Target, a Roadblock/LAMTOR2 domain-containing protein from Planctomycetota: MSTKTQIHTELNRLASLSSTGPHSLRLTLRDGTLDATLTQIDQLACAFEHFSYKVDKLANATVDQLKDVANTLSTRLSYLLESISPIEIDNDTCVVQMRSNPPQKDDDGTRYYELVVARGELTLCRFSRPSGQQRRIVAANVTREVFERLAEDFVAAVG

Starting design, a 65-residue minibinder: RRKLRFESTIEYDPSFGKYMWRIRPVWVDDDDDDDVDDENLTEEEFQQLRADYRDELYPILMALN

Predicted complex (target, then binder):
Amino acid sequence: MSTKTQIHTELNRLASLSSTGPHSLRLTLRDGTLDATLTQIDQLACAFEHFSYKVDKLANATVDQLKDVANTLSTRLSYLLESISPIEIDNDTCVVQMRSNPPQKDDDGTRYYELVVARGELTLCRFSRPSGQQRRIVAANVTREVFERLAEDFVAAVG
Amino acid sequence: RRKLRFESTIEYDPSFGKYMWRIRPVWVDDDDDDDVDDENLTEEEFQQLRADYRDELYPILMALN
């Protein structure tokens, strides 16, 4: 059973309980565990605040291996409608920090994705930074198809 | 007494084909700031301060790349 199909089935199960969150989605796969927090699941769309993939294959990854994962994600995630690319490397903790480049700007500030590629874990969140204020996590609104594809691409990026 | 600061450099990274930030924490003695002792930060507080610093740098990085 493909990752996409398993996510589809779990979204249907969660939606049948309630269309509004908070929902905790957890999918245990052969190579790792996908986790997400969703605030809404509709027929065609969903909203998530946190999406992660914990994977043993990367538990002892070198920074160069994490850079390869980051490059793959940068190429694959174009459907999020913002170019997500690496901006910072921390060699001491072995972390590649990625963000929307450019961020989404409006009259009130900026919004952007932040994707952290670290040993054993990939994490995606969306942030809003109002002008003159600290950033906060906000829900990313996507189609259910995009959410399912996101899960597939996180798994594929690790290989 | 020590106060947390962040230092950053910009380095070209061939793996990405562009300039990348490297941000590191630095603890300095600061006799002018007797209200703050950053040696007792929780991990969450430290990461929040680092994120704030990164957010200030982000427009500069965008302008360079």
């Amino acid at each position: 059973m493909s990752t996409k199909t398993q996510i589809h089935t779990e979204l249907n199960r969660l939606a049948s309980l309630s269309s509004t969150g908070p929902h905790s989605l957890r999918l245990t796969l052969r190579d790792g565990t996908l986790d997400a927090t969703l605030t809404q699941i509709d027929q065609l769309a969903c909203a998530f605040e946190h999406f992660s993939y914990k994977v043993d294959k990367l538990a002892n990854a070198t920074v160069d291996q994490l850079k390869d994962v980051a490059n793959t994600l940068s190429t694959r995630l174009s459907y999020l409608l913002e170019s997500i690319s690496p901006i910072e490397i921390d060699n001491d903790t072995c972390v590649v920090q990625m963000r929307s480049n450019p961020p989404q700007k409006d009259d009130d500030g900026t919004r952007y994705y932040e994707l952290v590629v670290a040993r054993g874990e990939l994490t995606l969140c969306r942030f809003s930074r109002p002008s003159g204020q600290q950033r906060r996590i906000v829900a990313a609104n996507v189609t259910r198809e995009v959410f399912e594809r996101l899960a597939e691409d996180f798994v594929a990026a690790v290989g | 007494r020590r106060k947390l600061r962040f230092e950053s450099t910009i380095e070209y990274d061939p793996s990405f084909g562009k300039y990348m930030w490297r941000i590191r924490p630095v603890w300095v003695d600061d006799d002018d700031d007797d209200d703050v002792d950053d040696e007792n930060l929780t991990e969450e507080e430290f990461q929040q301060l680092r994120a704030d610093y990164r957010d200030e740098l982000y427009p500069i990085l965008m302008a360079l790349n």

The site centered on a target strand running from Ser85 to Asp90. The binder's second strand paired with it, and the preceding binder loop reached the target helix bearing Lys67, Ala70 and Asn71. The binder's helix lay across the neighboring sheet and loops, near the target's Arg99, Arg129 and Arg135. All structures and outcomes here were computed, with no assay behind any comparison. Each mutant was made from the reference, the best design up to that point, and compared with it.

R2K changed a residue in the binder's first strand that had no stable contact with the target. Predicted binding was essentially unchanged. Lys2 made no lasting contact either, and it kept the positive charge, so the interface probably had little to respond to.

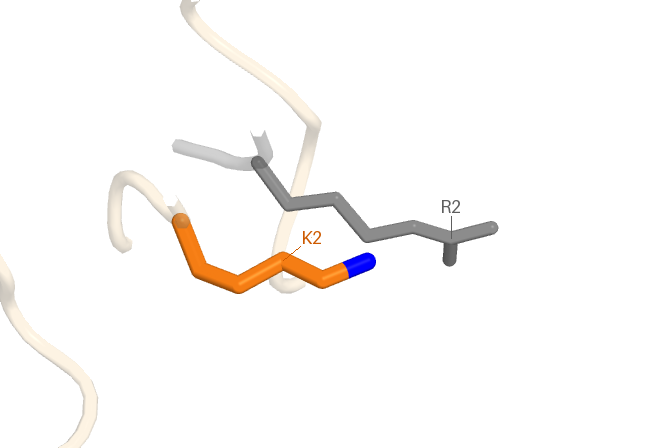
R2K, with no target residue near enough to draw; close-ups show the old side chain in gray, the new one in orange and target residues in blue. In every panel, a dashed line is a polar contact in that particular model; the text follows the consensus of the predictions, so the two can differ.

F16V+R50Y altered two separate contacts. The binder's loop residue Phe16 had nestled against the target's Lys67, Ala70, Asn71, Pro86, Ile89 and Val96, while Arg50 in the binder's helix formed salt bridges with Glu88 and Asp90. Predicted affinity fell sharply, and the binder could not be placed reliably. Valine covers less surface than phenylalanine and tyrosine lacks arginine's charge, so either replacement could have been responsible.

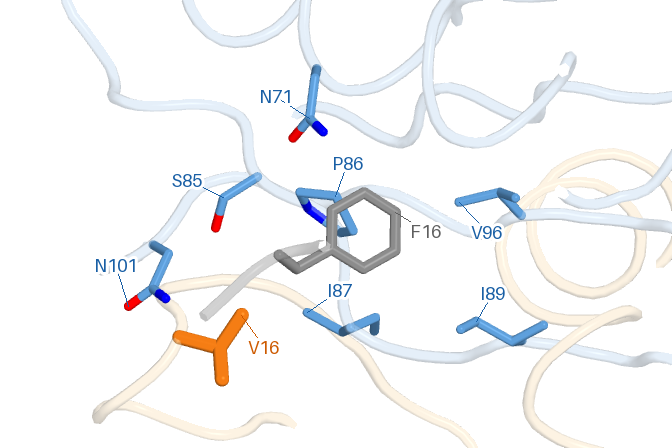
F16V laid onto the reference pose, near target Asn71, Pro86, Ile89 and Val96.

In I23Q+M62I, the binder lost strand residue Ile23, which rested on the target's Glu88, and helix residue Met62, which lay against Asn101 and Pro102. Predicted affinity was lower. Gln23 still leaned on Glu88, but Ile62 only grazed the target loop. Binder Arg54 also left Ile87 and gained a hydrogen bond to Gln97. Isoleucine may have lacked methionine's reach, though the two replacements were not tested separately.

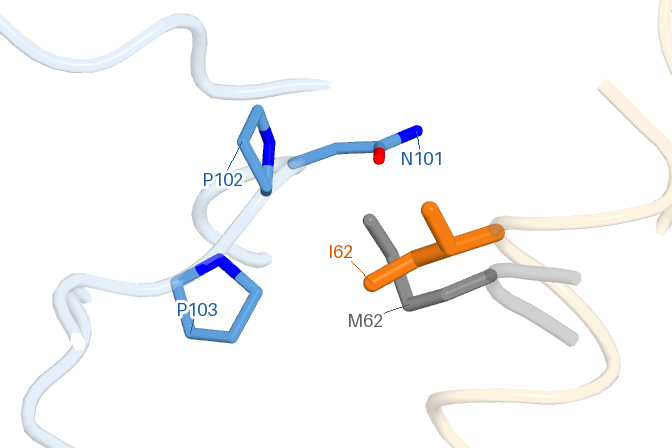
M62I beside target Asn101, Pro102 and Pro103.

F16P acted alone on the binder ring lodged between the target's helix and sheet. The predicted effect was strongly negative, with no dependable binding arrangement. Proline probably could not fill the space the phenyl ring had occupied, and its restricted backbone may also have reshaped the loop.

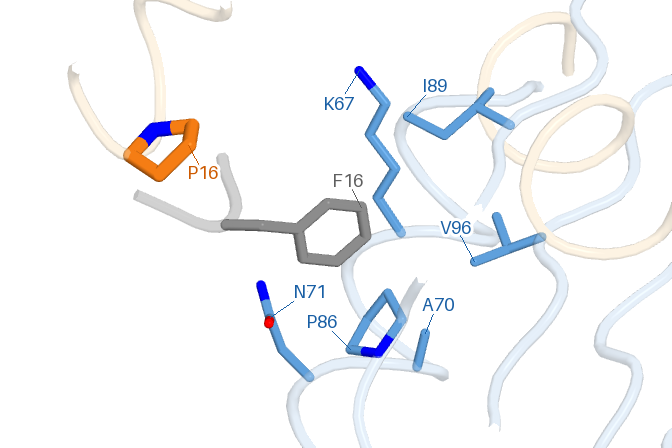
F16P laid onto the reference pose, among target Lys67, Ala70, Pro86, Ile89 and Val96.

F16D put an acid in place of the same ring, whose target neighbors included both Lys67 and the nonpolar Ile89 and Val96. This mutant was far less likely to bind, by the model, and its position on the target was uncertain. Despite the nearby lysine, a short, charged side chain seemed a poor substitute for broad hydrophobic contact, since burying a carboxylate means stripping away its water.

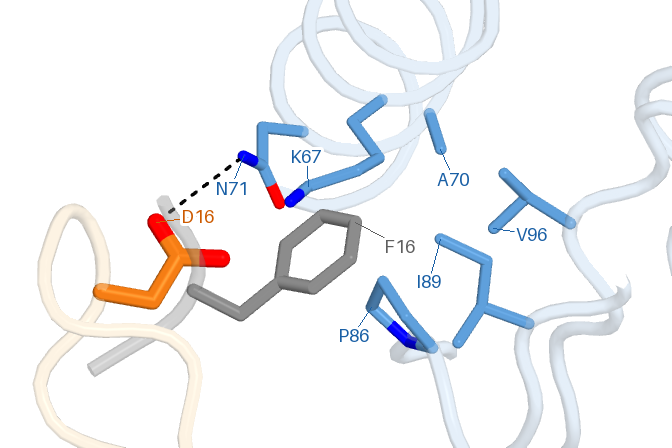
F16D among target Lys67, Asn71, Pro86, Ile89 and Val96.

K18N replaced a lysine on the binder's second strand that hydrogen-bonded to the target's Ser85 and the backbone of Pro86, and also lay against Pro86. Predicted binding was reduced. Asn18 held no persistent contact, and the binder's Phe16, Arg54 and Asp55 lost interactions with Val96, Arg99 and Tyr112, respectively. Asparagine can donate hydrogen bonds, but it was probably too short to deliver them here.

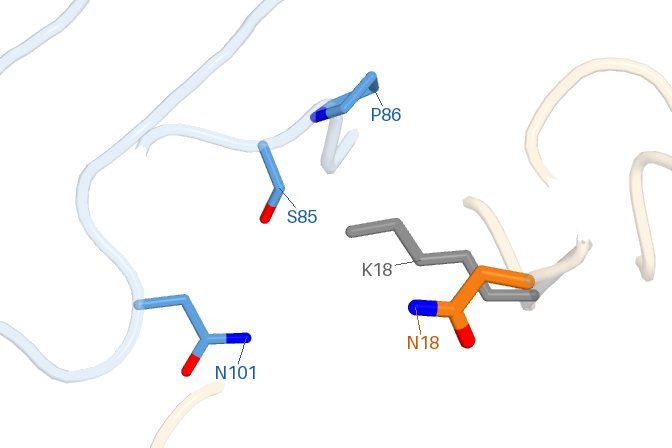
K18N near target Ser85, Pro86 and Asn101.

M20F+R54N changed two central binder residues. Met20 had stretched along the target strand from Pro86 to Ile89. Arg54, on the helix, touched Ile87, Gln97 and Arg99 and formed a salt bridge with Glu88, while sitting close to the like charges of Arg99 and Arg135. Predicted affinity dropped steeply, and no trustworthy complex emerged. A rigid ring may have crowded the strand, or asparagine may have forfeited arginine's reach and charge; the pair could not distinguish these explanations.

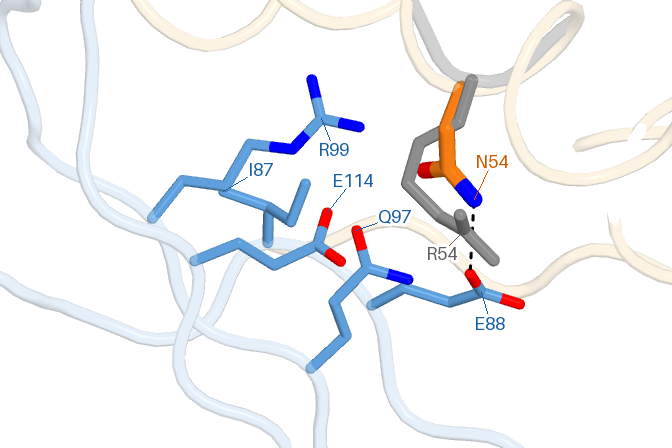
R54N near target Ile87, Glu88, Gln97 and Arg99.

F16N+R54D exchanged the binder ring that sat against the target's Pro86, Ile89 and Val96, together with the binder arginine paired with Glu88. Predicted binding was greatly reduced, leaving the placement unresolved. Aspartate might have suited the nearby target arginines, but it could also have repelled Glu88. The loss of Phe16 had already been enough to unsettle other mutants, so this one said little about position 54.

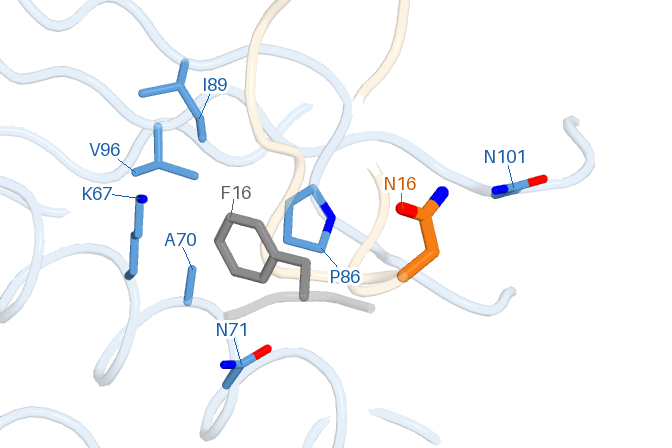
F16N laid onto the reference pose, near target Ala70, Asn71, Pro86, Ile89 and Val96.

L61M changed a leucine late in the binder's helix that touched the target's Ile87. The predicted effect was neutral. Met61 kept that contact, while binder Arg54 lost its own with Ile87 and Asp55 switched a salt bridge from Arg129 to Arg135. Another nonpolar side chain of similar size apparently served equally well, and the reference was retained.

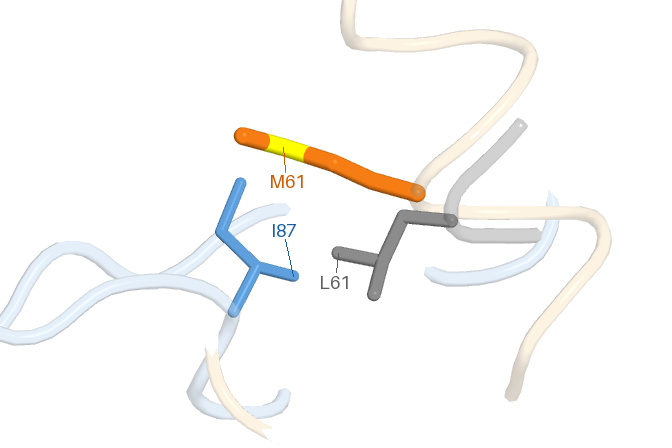
L61M beside target Ile87.

D13W replaced the aspartate in the binder's first strand that formed a salt bridge with the target's Lys67. Predicted affinity was much lower, and the model found no convincing way to dock the mutant. Tryptophan removed the complementary charge and added considerable bulk near Phe16 in the binder. Either effect could have disturbed this end of the interface.

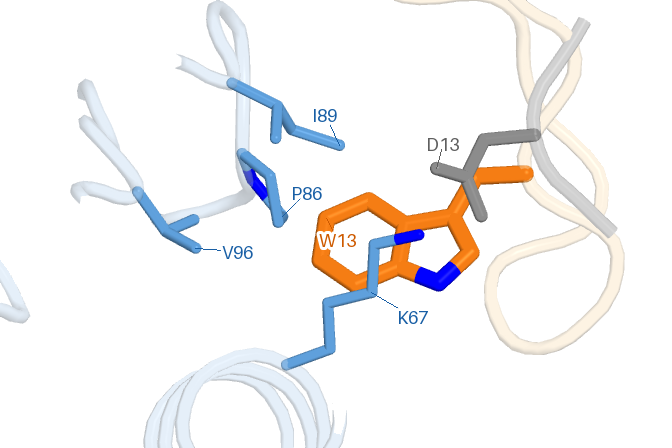
D13W near target Lys67, Pro86, Ile89 and Val96.

F16Y+D52E added a hydroxyl to the binder ring lying against the target's Ala70, Ile89 and Val96, and lengthened the helix aspartate that hydrogen-bonded to Gln134. Although both replacements were conservative, the predicted effect was severely negative, with no reliable bound structure. The hydroxyl may have found neither room nor a partner, which would fit the other results at position 16, but Glu52 could not be excluded as a cause.

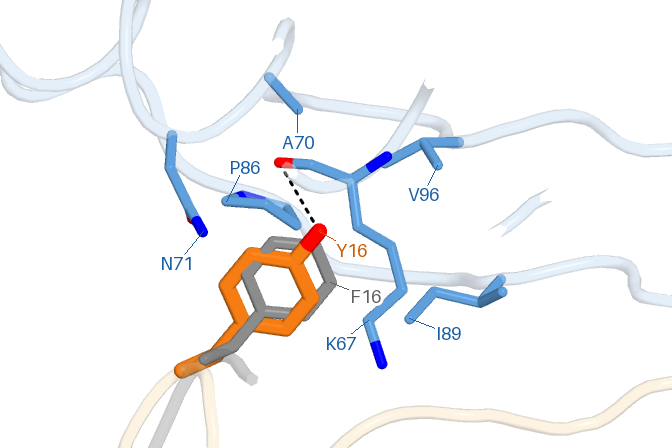
F16Y among target Lys67, Ala70, Asn71, Pro86, Ile89 and Val96.

F16R+R50E placed a positive charge where the binder's phenyl ring had touched the target's Lys67 and its nonpolar neighbors, and reversed the charge that had paired with Glu88 and Asp90. By the model, binding became much less likely, and the complex was poorly defined. Both replacements would have brought like charges together in the original arrangement, and their shares of the loss were unknown.

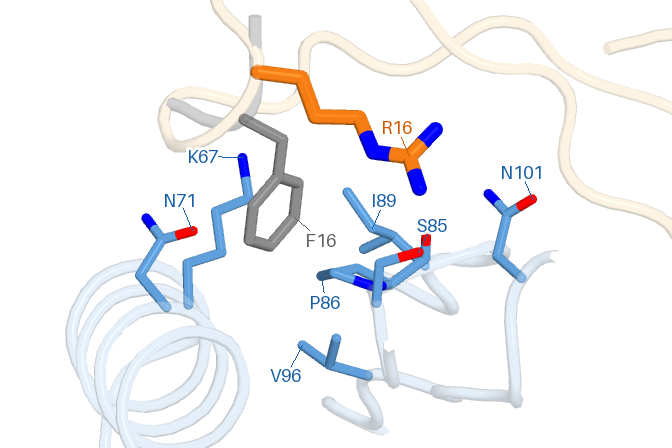
F16R laid onto the reference pose, near target Lys67, Asn71, Pro86, Ile89 and Val96.

D52V+L61K changed two residues of the binder's helix: Asp52, hydrogen-bonded to the target's Gln134, and Leu61, in contact with Ile87. Predicted affinity fell. Val52 merely brushed Gln134, and Lys61 did not engage the target consistently. Valine's side chain cannot hydrogen-bond, and lysine probably suited Ile87 less well than leucine or methionine had. Either could have contributed.

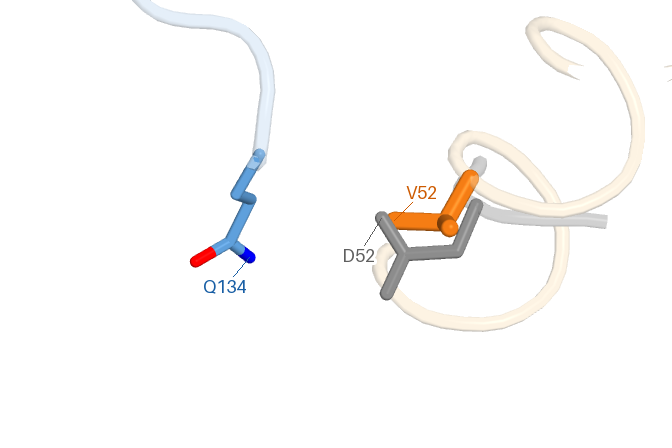
D52V beside target Gln134.

Q48Y replaced a glutamine on the binder's helix that made only glancing contact with the target's Gln134. Predicted affinity was lower. Tyr48 established no stable interaction, so the larger ring added nothing evident to the interface. So small a change in contacts did not explain the decline.

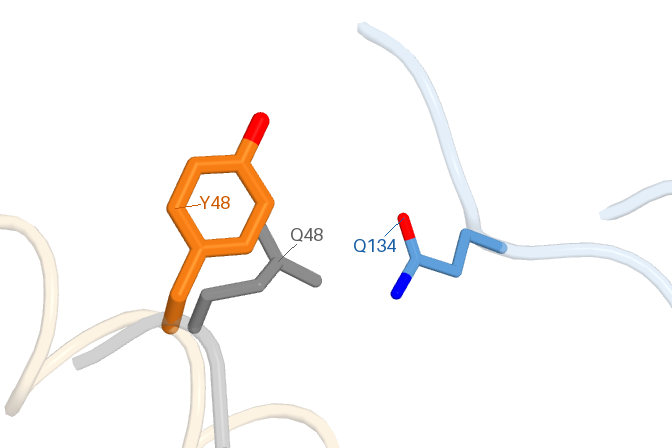
Q48Y near target Gln134.

S15R changed the binder loop residue whose backbone hydrogen-bonded to the target's Asn71. Predicted affinity fell a long way, and the binder's location became uncertain. Arginine has the same backbone groups, so the cause was presumably indirect. Its size or charge may have disturbed the loop that presented both this bond and the adjacent Phe16.

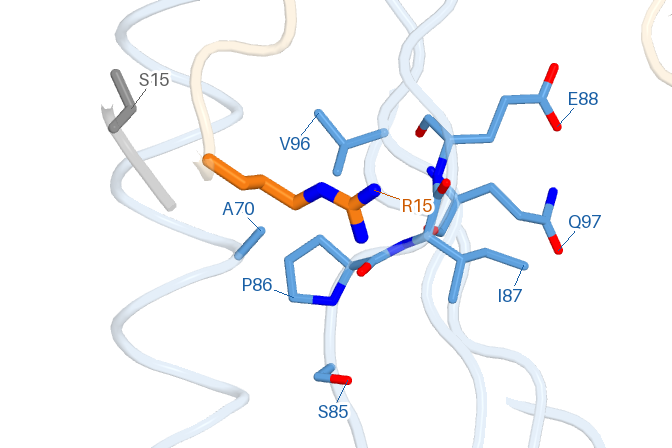
S15R laid onto the reference pose, near target Ala70, Pro86, Ile87 and Val96.

W21F+D30S combined a strand replacement with a loop replacement. The binder's Trp21 had paired backbone to backbone with the target's Ile87 and Ile89 and rested on Glu88, whereas Asp30 had no regular target contact. Predicted binding was improved, and this mutant became the reference. Phe21 preserved the same interactions, and Ser30 stayed clear of the target. Binder Asp52 gained a salt bridge with Arg129, Arg54 traded its packing on Gln97 and Arg99 for a hydrogen bond to Gln97, and Tyr58 lost its bond to the Ser100 backbone. The smaller ring may have let the helix settle differently, but neither replacement could be credited alone.

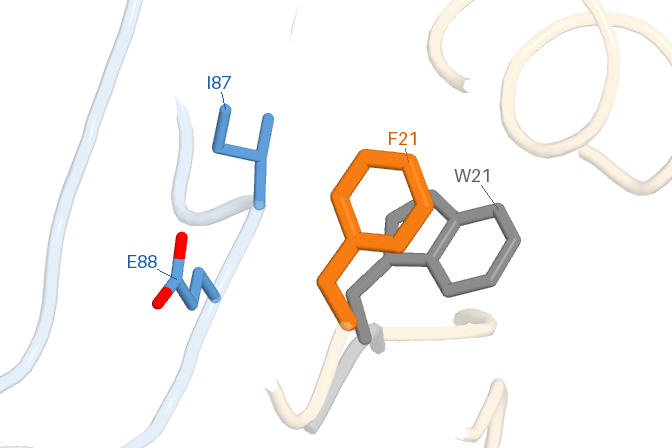
W21F beside target Ile87 and Glu88.

K18R, made on this new reference, replaced the binder lysine that hydrogen-bonded to the target's Ser85 and the Pro86 backbone. The predicted effect was negative. Arg18 kept the backbone bond and lay against Pro86, but missed Ser85. Binder Asp52 lost its salt bridge with Arg129, although Arg54 regained packing on Gln97 and Tyr58 its bond to Ser100. Taken with K18N, this suggested that lysine's length and compact tip mattered, and that positive charge alone was insufficient.

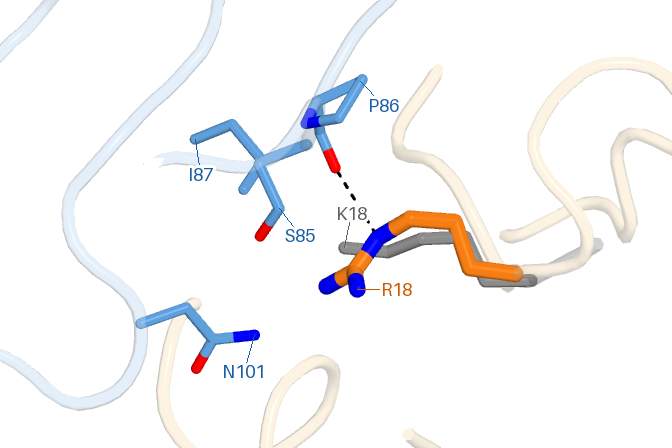
K18R near target Ser85, Pro86 and Ile87.

R50K changed the arginine on the binder's helix, which in the current reference formed a salt bridge with the target's Glu88 only. Predicted affinity rose, and the mutant took over as the reference, carrying W21F+D30S with it. Lys50 made the same salt bridge, so the contacts did not account for the gain. Unlike the tyrosine and glutamate tried earlier, lysine did preserve the charge that complemented this acidic spot.

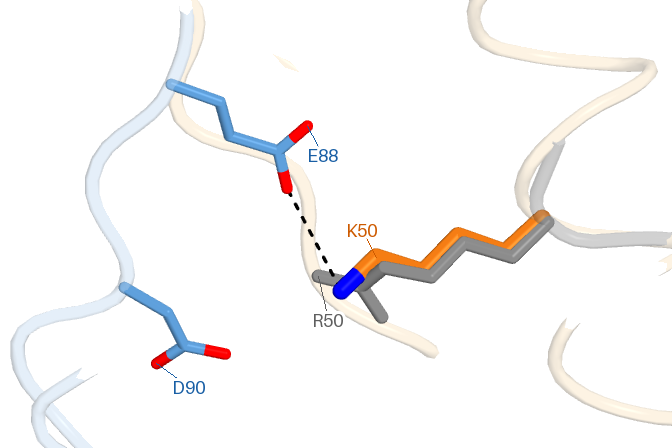
R50K near target Glu88 and Asp90.

M20V shortened the binder side chain that ran along the target's Pro86, Ile87, Glu88 and Ile89. Predicted affinity stayed about level, and the reference was kept. Val20 touched only Ile87 and Ile89. Those two hydrophobic contacts may have been the important ones, and valine's preference for strands may have offset the lost surface.

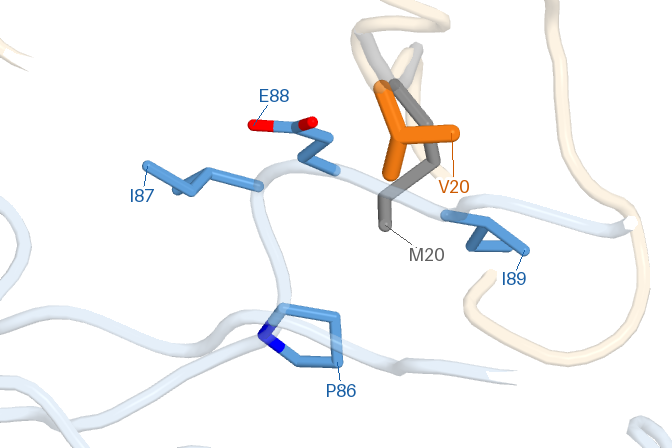
M20V beside target Pro86, Ile87, Glu88 and Ile89.

The best design overall was W21F+D30S+R50K, with a confidently modelled interface and a predicted affinity far higher than that of the start.

Final sequence: RRKLRFESTIEYDPSFGKYMFRIRPVWVDSDDDDDVDDENLTEEEFQQLKADYRDELYPILMALN

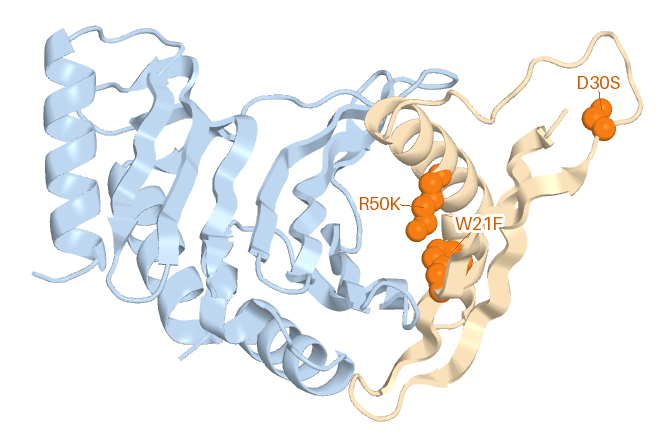
The whole final complex, with the target in pale blue, the binder in pale orange and the side chains that differ from the start as orange spheres.

For this target, the predictions favored a binder strand paired through position 21 with the backbone of Ile87 and Ile89, next to a loop placing Phe16 between the target's helix and sheet. Every mutant lacking Phe16 lost a reliable placement, though only proline and aspartate were tested alone. Around that ring, they favored Asp13 opposite the target's Lys67, a small serine at 15, and Lys18 reaching Ser85 and Pro86. Methionine or valine served at binder position 20, and phenylalanine at 21 was favored in combination with Ser30.

On the binder's helix, the preferred pattern matched the target's charges: Lys50 and Arg54 toward Glu88, Asp52 toward Arg129, and Asp55 toward Arg99 and Arg129. Gln48 met the target's Gln134 and Arg135, Tyr58 and a leucine or methionine at 61 covered Ile87, and Met62 reached Pro102. Support for binder positions 52, 54 and 62 came from paired replacements and contacts, and for 55 and 58 from contacts alone. The predictions argued against replacing Phe16, against bulky tryptophan at 13, arginine at 15 or tyrosine at 48, and against asparagine or arginine in place of Lys18.